The target is thioredoxin from Cellulomonas: MSTVDVTDLTFEHEVLRSDLPVVVDFWAEWCGPCRLVSPVIEELSEEYAGRVKFVKVDTEENPGLREDMRVQSIPYLAFFTGGELENGLIGARPKAVIKEAVEELLAARETQSGS

The starting antibody Fv, numbered sequentially along each chain: VH: QVQLVQSGSELKKPGASVKVSCKASGYTIISNRINWVRQAPGQGLEWMGWISMVTGKPTYAQGFTGRFVFSLDTSVSTAYLQISSLKAEDTAVYYCARFSFGELPSGDTNWQAGVWGQGTTVTVSS VL: DIQMTQSPSTLSASVGDRVTITCRASQSVTKRLAWYQQKPGKAPKLLIYKATNLQSGVPSRFSGSGSGTEFTLTISSLQPDDFATYYCQQYGRLPYTFGQGTKLEIK

A model of the two together, with the target as the first chain:
């Protein structure tokens, strides 16, 4: 497992202060569709190791984050760079859709110079 | 609720320095960058860069890597833009802004998106 | 750097008209495009983000469309309050860049 479990108390350190782009998987045990997303997140965490950080937030155990992010529908994937929410995907999505969003996140972080 | 309040207008001579403040208030878990944007008289908008409210690290657009310095005082939730060795061409309105365009999971409008300070006019003349 | 080109630069129209402003990016920015309204002496006001998402409190007569390199802001029935300068902004890649602006004037 390459994913990190993140809580109300560790979110700032693990997500906002991360040097890498971060994908946050908001889930809960009662969420059937979340079980379809979890294996995809594990695969991508290995595929993007060292380039993108993948973390998981259990919304039942972390009501502060659920409320602060206004998470009303799970699974929800939040995409952060440099402490800023850049993108979000609501619902269970195919790996190709999630991977496209990850690539967009990486591209947005890069500086495009004329040199 | 989410607000950016800037310091007042400045009249300066060439060679002087100016420090513009931008006080942030409101909740910011999804928006932690203060962007700086310049608008010269009669001109369009130009992104200068940002500073992270979490790390204090600035990012500068290429044309702003010299005399322009972003800084932060977290104790008063205030970002600063300092311009040294002022030139007449620095005459402009300087805005701070939170862009915060990430999609929220509820489908609600992102309540923190697109918050701008009122602008600070810096006039540089002899 | 991604160049953002707006057209037209100036647009004259009457109250009640449907107006369209176009923004072209030199490279794809996907849907990472915002539209702003600015009146003299005021800060820009966000109208649209993510190309099509209407910001809270913005009238429904404003709409955005497009993706990639071509984007459009539409005002379906122009109101007196809508005479202003409009800017697009890409936020798909650093550095963030704005279009040159479109001044919407009363005919």
């Amino acid at each position: 497992m390459s994913t990190v479990d993140v809580t109300d108390l560790t979110f700032e350190h693990e997500v906002l202060r991360s040097d890498l782009p971060v994908v946050v998987d908001f889930w809960a045990e009662w969420c059937g569709p979340c079980r379809l997303v979890s294996p995809v997140i594990e695969e991508l965490s290995e595929e993007y190791a060292g380039r993108v950080k993948f973390v998981k937030v259990d919304t039942e155990e972390n009501p502060g984050l659920r409320e602060d992010m206004r998470v009303q529908s799970i699974p929800y994937l939040a995409f952060f760079t440099g402490g800023e929410l850049e993108n979000g995907l609501i619902g269970a999505r195919p790996k190709a859709v999630i991977k496209e969003a990850v690539e967009e996140l990486l591209a947005a972080r890069e500086t495009q110079s004329g040199s | 609720q989410v607000q950016l309040v800037q310091s007042g207008s400045e009249l300066k001579k060439p060679g002087a320095s100016v420090k513009v403040s931008c006080k942030a208030s409101g909740y910011t878990i999804i928006s932690n960058r203060i962007n700086w944007v310049r608008q010269a008289p009669g001109q369009g908008l130009e992104w200068m860069g940002w500073i992270s409210m979490v790390t204090g690290k600035p990012t500068y657009a290429q044309g702003f890597t010299g005399r322009f310095v972003f800084s932060l005082d977290t104790s008063v939730s205030t970002a600063y833009l300092q311009i040294s060795s002022l030139k007449a061409e620095d005459t402009a309105v300087y805005y701070c802004a939170r862009f915060s365009f990430g999609e929220l999971p509820s489908g609600d409008t992102n309540w923190q998106a697109g918050v701008w300070g009122q602008g600070t006019t810096v006039t540089v003349s002899s | 750097d991604i160049q953002m080109t707006q057209s037209p630069s100036t647009l004259s129209a009457s109250v009640g008209d449907r107006v369209t402003i176009t923004c072209r990016a030199s490279q794809s920015v996907t849907k990472r495009l915002a539209w702003y309204q600015q009146k003299p002496g005021k800060a820009p006001k966000l109208l649209i983000y993510k190309a099509t998402n209407l910001q809270s409190g913005v009238p429904s007569r404003f709409s955005g469309s497009g993706s990639g390199t071509e984007f459009t802001l539409t005002i379906s029935s122009l109101q007196p309050d809508d005479f202003a300068t409009y800017y697009c902004q890409q936020y798909g890649r650093l550095p963030y860049t704005f279009g040159q602006g479109t001044k919407l004037e009363i005919k």

All structures and effects on binding come from computer predictions, not measurements.

## Mutant 1

Problem: Up, down or flat: predicted binding after VL G92Y?

Solution: Flat. Gly92 grazes target Ala107 and Ala108, and the much larger tyrosine only brushes Ala107. The starting design remains the parent sequence, the best so far.

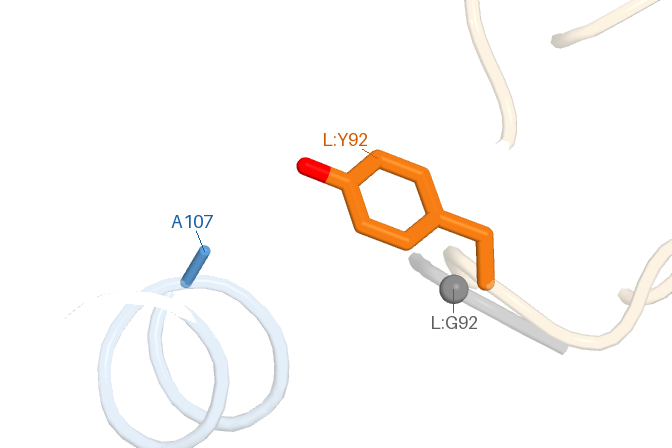
VL G92Y beside target Ala107, with the old side chain gray, the new one orange and target residues blue. Only one of the repeated predictions is pictured each time, with dashes for its possible hydrogen bonds; the discussion ignores those that don't recur across predictions.

## Mutant 2

Problem: Is VH S31G/P105Y with VL R32I predicted to improve binding, or be a liability?

Solution: A liability. VH Pro105 lies against target Met69, Arg70, Val71 and Tyr76, whereas tyrosine packs only against Gln72. VL Ile32 forfeits the salt bridge to target Glu104, and two backbone hydrogen bonds to target Leu85 disappear. Position 31 hardly touches either way. Any of these losses could contribute.

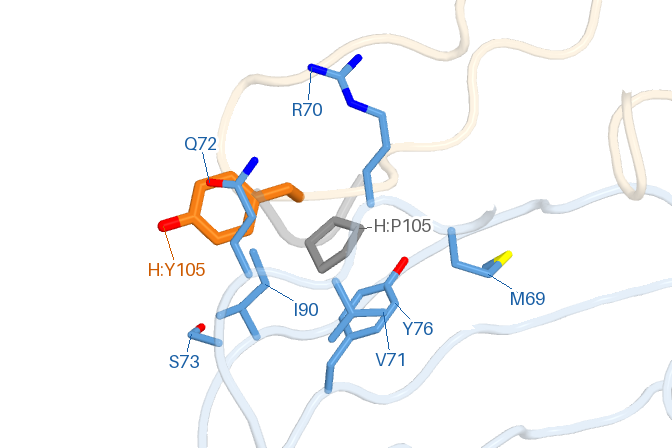
VH P105Y near target Met69, Arg70, Gln72 and Tyr76.

## Mutant 3

Problem: After VH W111H, how well is this binder expected to bind?

Solution: Probably about as well as before. Tryptophan rests against target Arg70, while histidine finds no steady partner. Other contacts come and go, but the large ring appears dispensable.

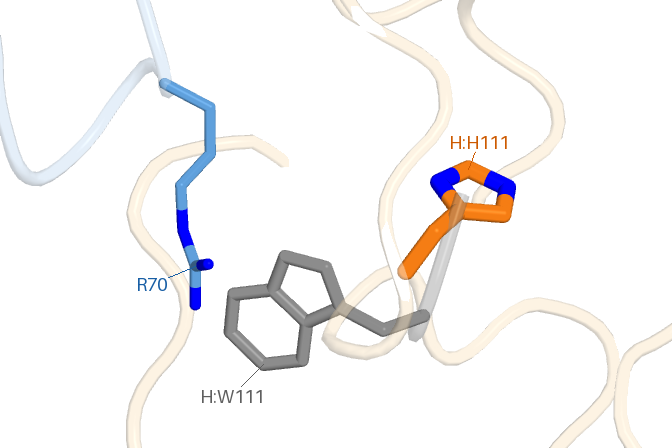
VH W111H near target Arg70.

## Mutant 4

Problem: VH R33P/S100G/G107D: keep or toss, on predicted binding?

Solution: Toss; it worsens greatly, and the model cannot place the antibody reliably. Arg33 normally hydrogen-bonds to target Thr81 and Glu84 and forms a salt bridge with Glu86. Proline has neither its charge nor a backbone NH. Gly100 also lacks the hydroxyl that bonds to Glu84, and Asp107 adds charge where glycine skims target Ile90. Losing the polar network is a plausible cause, though no replacement is isolated.

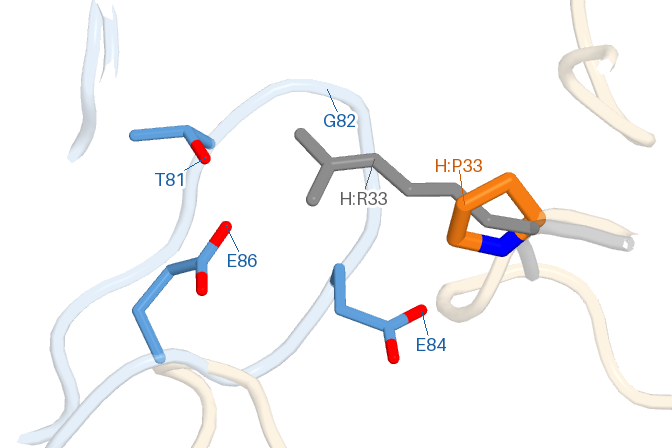
VH R33P, overlaid on the parent's pose, near target Thr81, Glu84 and Glu86.

## Mutant 5

Problem: Is predicted binding worse or better with VH I29S/E103Q/W111R?

Solution: Neither. Ser29 loosens the packing against target Phe11 and Asp68, and Arg111 puts a positive charge near target Arg70, yet the combination is tolerated. Position 103 bonds to target Tyr76 through its backbone, which glutamine preserves.

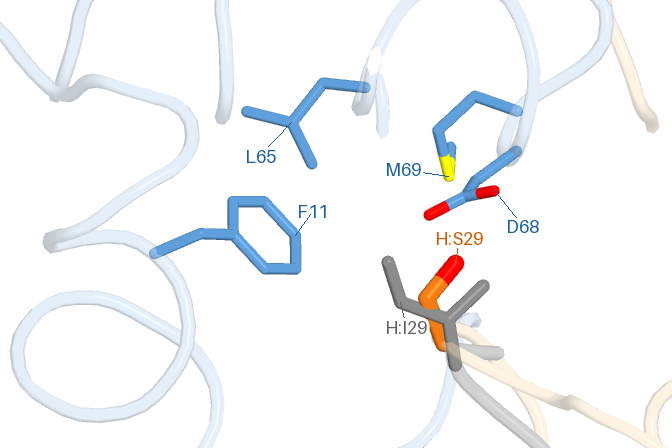
VH I29S near target Phe11, Leu65, Asp68 and Met69.

## Mutant 6

Problem: Up, down or flat: modelled binding after VH I30T/E103D with VL Y96W?

Solution: Flat. Threonine, branched like isoleucine, retains the packing against target Met69 and Leu85 and the backbone bond to Leu85. Asp103 still bonds to target Tyr76. VL Trp96 reaches target Arg109, without net benefit.

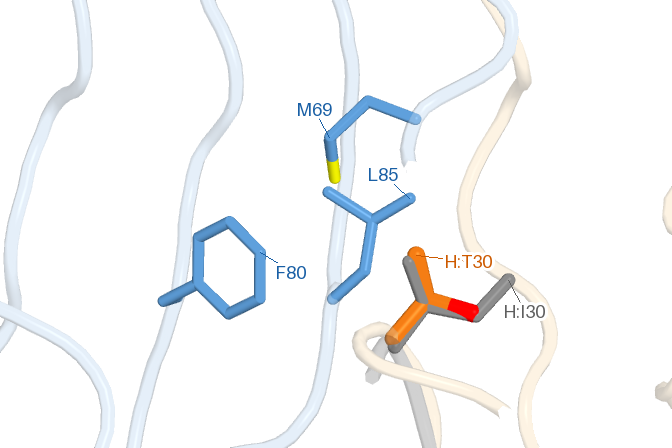
VH I30T near target Met69, Phe80 and Leu85.

## Mutant 7

Problem: Should VH V54I improve predicted binding, or be a liability?

Solution: It improves binding. Both residues pack against target Leu16 and Arg17 and make a backbone bond to Arg17. The extra carbon may fill this surface better, although the contacts show no gain and VH Gly102 loses its backbone bond to target Leu85. This mutant becomes the parent sequence.

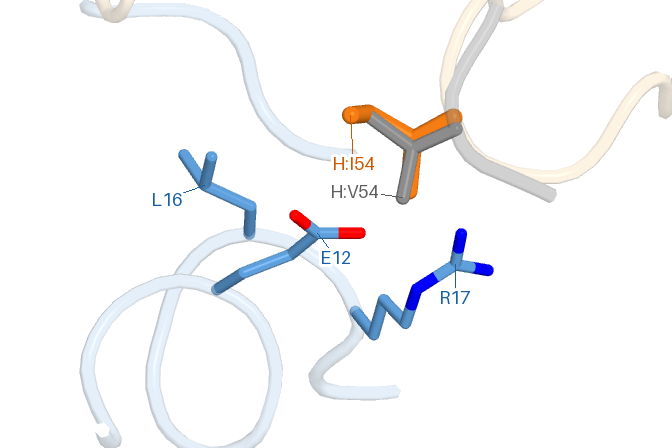
VH V54I near target Glu12, Leu16 and Arg17.

## Mutant 8

Problem: After VH I29Y, how well is this binder predicted to bind?

Solution: Probably less well than before. Isoleucine nestles against target Phe11, Asp68 and Met69; tyrosine keeps only Asp68. Since serine is tolerated in mutant 5, the trouble may be fitting a bulky ring, more than lost hydrophobic contact.

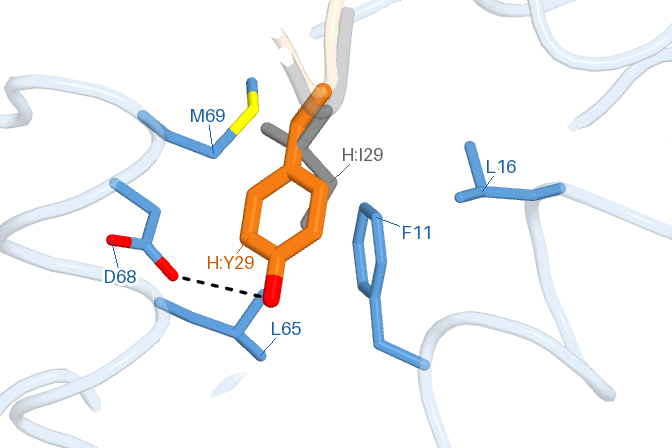
VH I29Y near target Phe11, Asp68 and Met69.

## Mutant 9

Problem: VH G102A: keep or toss, going by computed binding?

Solution: Either; binding is essentially unaffected. The added methyl turns a glancing approach into packing against target Leu85 and Asn87, but that alone is not enough. The parent sequence stays.

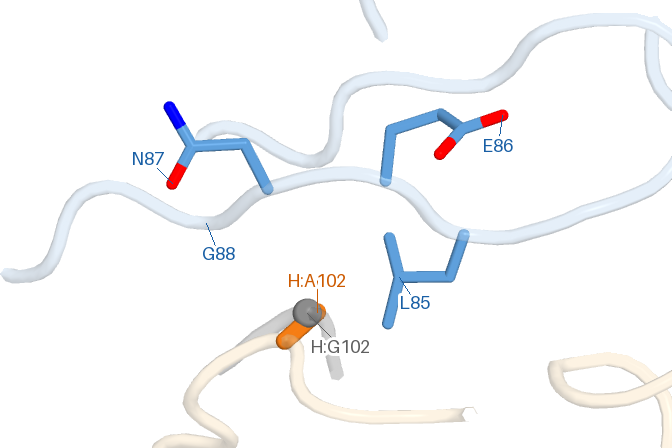
VH G102A beside target Leu85, Glu86 and Asn87.

## Mutant 10

Problem: Is expected binding worse or better with VH I30T/G102A/L104I?

Solution: Better. Thr30 preserves its contacts, and Ala102 again meets target Leu85 and Asn87. Position 104 shifts from target Met69 to Arg70 and Leu85, while VH Pro105 gains a backbone bond to target Gln72. The first two replacements appear in earlier neutral mutants, so Ile104, or the combination, may seat CDR-H3 better. All three enter the parent sequence.

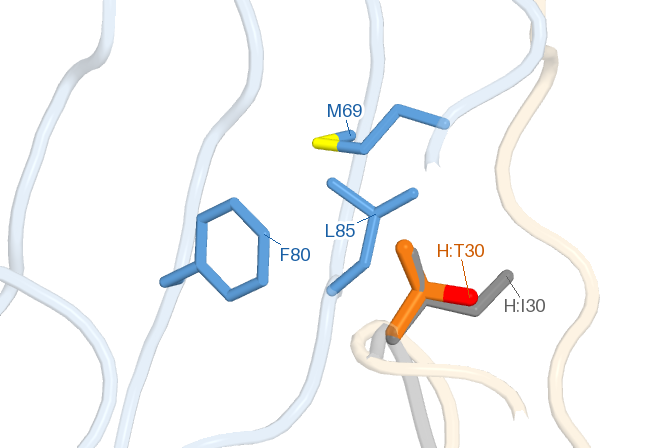
VH I30T beside target Met69, Phe80 and Leu85.

## Mutant 11

Problem: Up, down or flat: predicted binding after VL G92Y in this new parent?

Solution: Flat. Glycine skims target Ala108, whereas tyrosine now leans on Glu104 of the same helix. VL Arg93 also reaches target Thr111, but these additions bring no clear advantage.

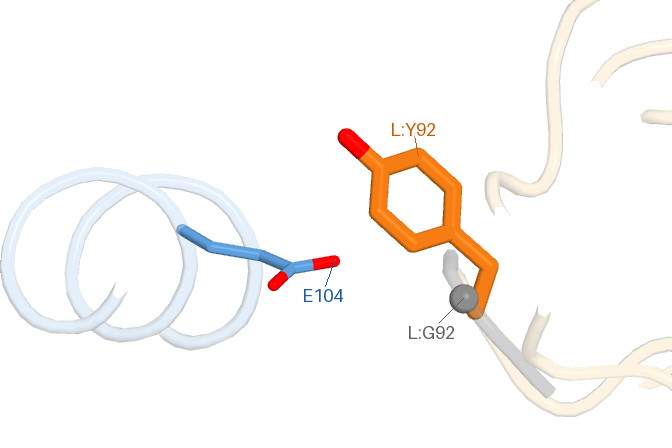
VL G92Y near target Glu104.

## Mutant 12

Problem: Is VH N32D/R33G with VL G92Q expected to improve binding, or be a liability?

Solution: A severe liability, with no trustworthy docked structure. VH Asn32 normally bonds to the backbone of target Gly83; aspartate lacks its amide donor and brings negative charge toward target Glu84 and Glu86. Gly33 removes the arginine that complements those acids. VL position 92 has little contact to lose. As in mutant 4, suspicion falls on Arg33, without isolating it.

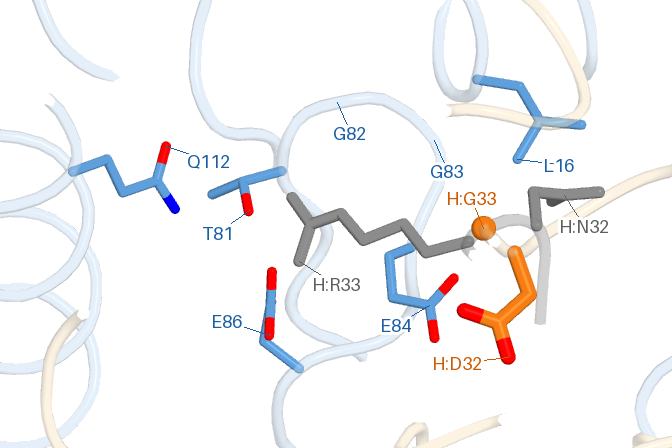
VH N32D/R33G, overlaid on the parent's pose, near target Thr81, Gly83, Glu84 and Glu86.

## Mutant 13

Problem: After VH I54G/P105Q with VL G92L, how well does the modelled binder bind?

Solution: Probably far less well than before. Gly54 keeps its backbone bond but gives up packing against target Leu16 and Arg17. Gln105 adds contact with target Ser73, yet lacks proline's rigidity, and VH Ile104 slips off target Leu85. VL Leu92 makes only faint contact. Lost packing and a looser loop may both matter.

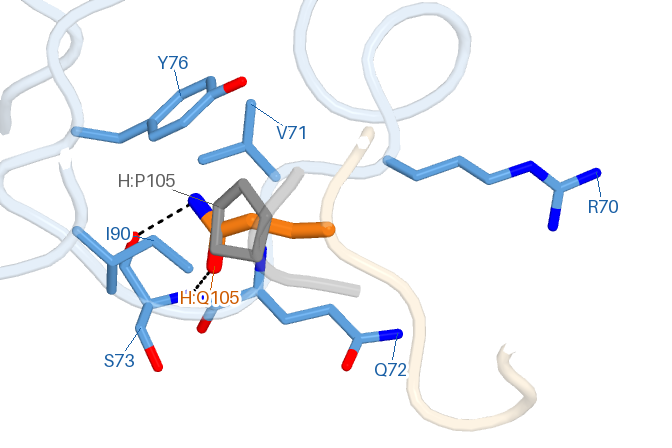
VH P105Q near target Val71, Gln72, Ser73 and Tyr76.

## Mutant 14

Problem: VH S31D/I104V/S106V: keep or toss, on expected binding?

Solution: Toss; it worsens sharply. Asp31 sets a negative charge beside target Glu84, which loses its bond to VH Ser100. The shorter Val104 no longer packs against target Arg70 and Leu85, while Val106 meets Arg70 as serine does. Repulsion and poorer filling are both plausible causes.

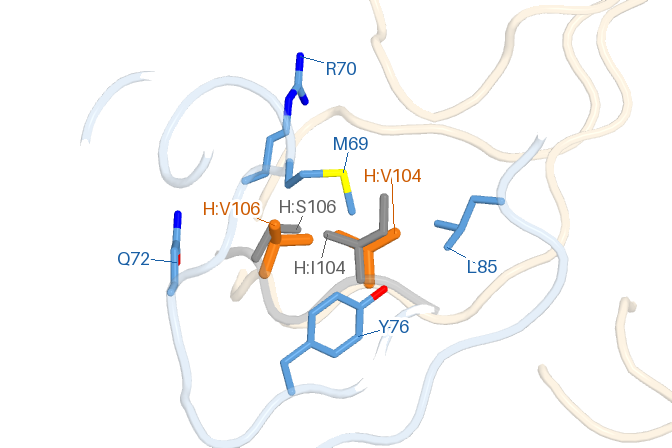
VH I104V/S106V near target Arg70, Tyr76 and Leu85.

## Mutant 15

Problem: Is computed binding worse or better with VH I54L/D108L and VL L94V?

Solution: Neither. Leu54 preserves the contacts with target Leu16 and Arg17, and VL Val94 still meets target Gln112. Leu108 sacrifices a salt bridge to target Arg70, which therefore seems inessential.

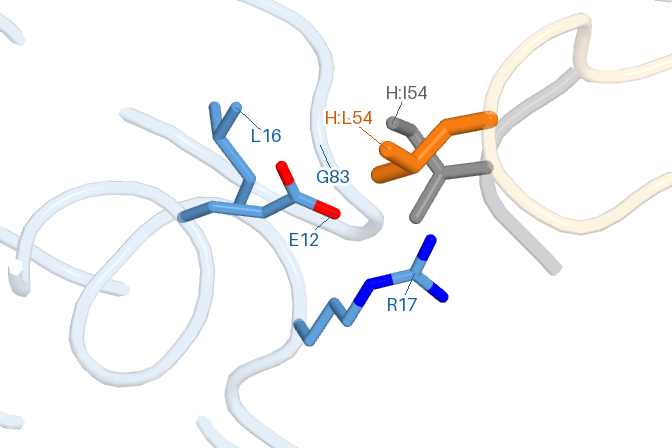
VH I54L near target Leu16 and Arg17.

## Mutant 16

Problem: Up, down or flat: predicted binding after VH N32Y/A102L/S106W?

Solution: Far down. Tyr32 trades its bond to target Gly83 for packing against Leu16, Leu102 adds target Glu86, and Trp106 spreads from target Arg70 to Val71, Gln72, Tyr76 and Ile90. Meanwhile VH Glu103, Ile104 and Pro105 lose their holds on target Tyr76, Leu85 and Val71, respectively. The added bulk may displace a well-seated loop.

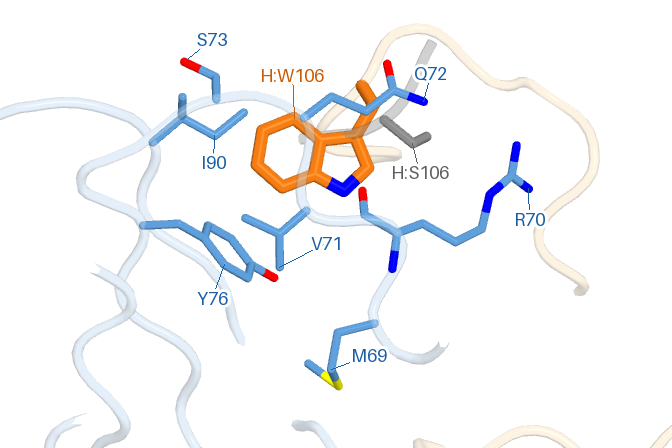
VH S106W near target Arg70, Val71, Gln72, Tyr76 and Ile90.

## Mutant 17

Problem: Is VH S100T/W111V with VL G92Y predicted to improve binding, or be a liability?

Solution: It improves binding. Thr100 retains serine's hydrogen bond to target Glu84 and, with an extra methyl, adds packing against Glu84 and Leu85. Val111 largely lets go of target Arg70, and VL Tyr92 settles against target Ala108. G92Y alone is neutral and Trp111 seems dispensable, making Thr100 the likeliest contributor, though it is never tested alone. All three are kept.

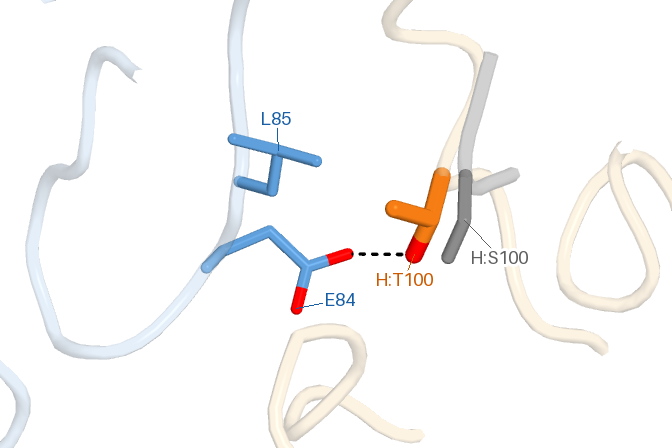
VH S100T beside target Glu84 and Leu85.

## The final design

The best design carries VH I30T/V54I/S100T/G102A/L104I/W111V and VL G92Y. Its interface is confidently modelled, and it is predicted to bind far better than the start.

Its sequence: VH: QVQLVQSGSELKKPGASVKVSCKASGYTITSNRINWVRQAPGQGLEWMGWISMITGKPTYAQGFTGRFVFSLDTSVSTAYLQISSLKAEDTAVYYCARFTFAEIPSGDTNVQAGVWGQGTTVTVSS VL: DIQMTQSPSTLSASVGDRVTITCRASQSVTKRLAWYQQKPGKAPKLLIYKATNLQSGVPSRFSGSGSGTEFTLTISSLQPDDFATYYCQQYYRLPYTFGQGTKLEIK

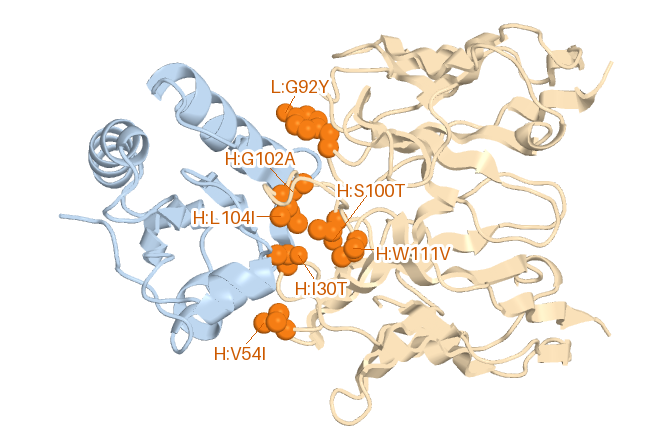
The final complex, with the target pale blue, the binder pale orange and changed side chains as orange spheres.

## What this target wants

The predictions favor a polar network along target Thr81 to Glu86, supplied by the amide of VH Asn32, the positive charge of Arg33 and a hydroxyl at 100. Compact side chains surround target Leu85: VH Thr30, whose backbone bonds to it, plus Thr100, Ala102 and Ile104.

Target Leu16 and Arg17 suit an aliphatic residue at VH 54, with isoleucine preferred to valine. VH Ile29 fits against target Phe11 and Met69, and Pro105 against Val71, Tyr76 and Ile90. VL Arg32 complements target Glu104. VH 103 and 111 are more forgiving.

The predictions disfavor tyrosine at VH 29. Judging only from combined replacements, they also discourage acids near target Glu84, losing VH Arg33 or Pro105, shrinking VH 54 or 104, and crowding CDR-H3 with large side chains. Small additions that preserve the backbone hydrogen-bond network fare better overall than bulk that merely adds contacts.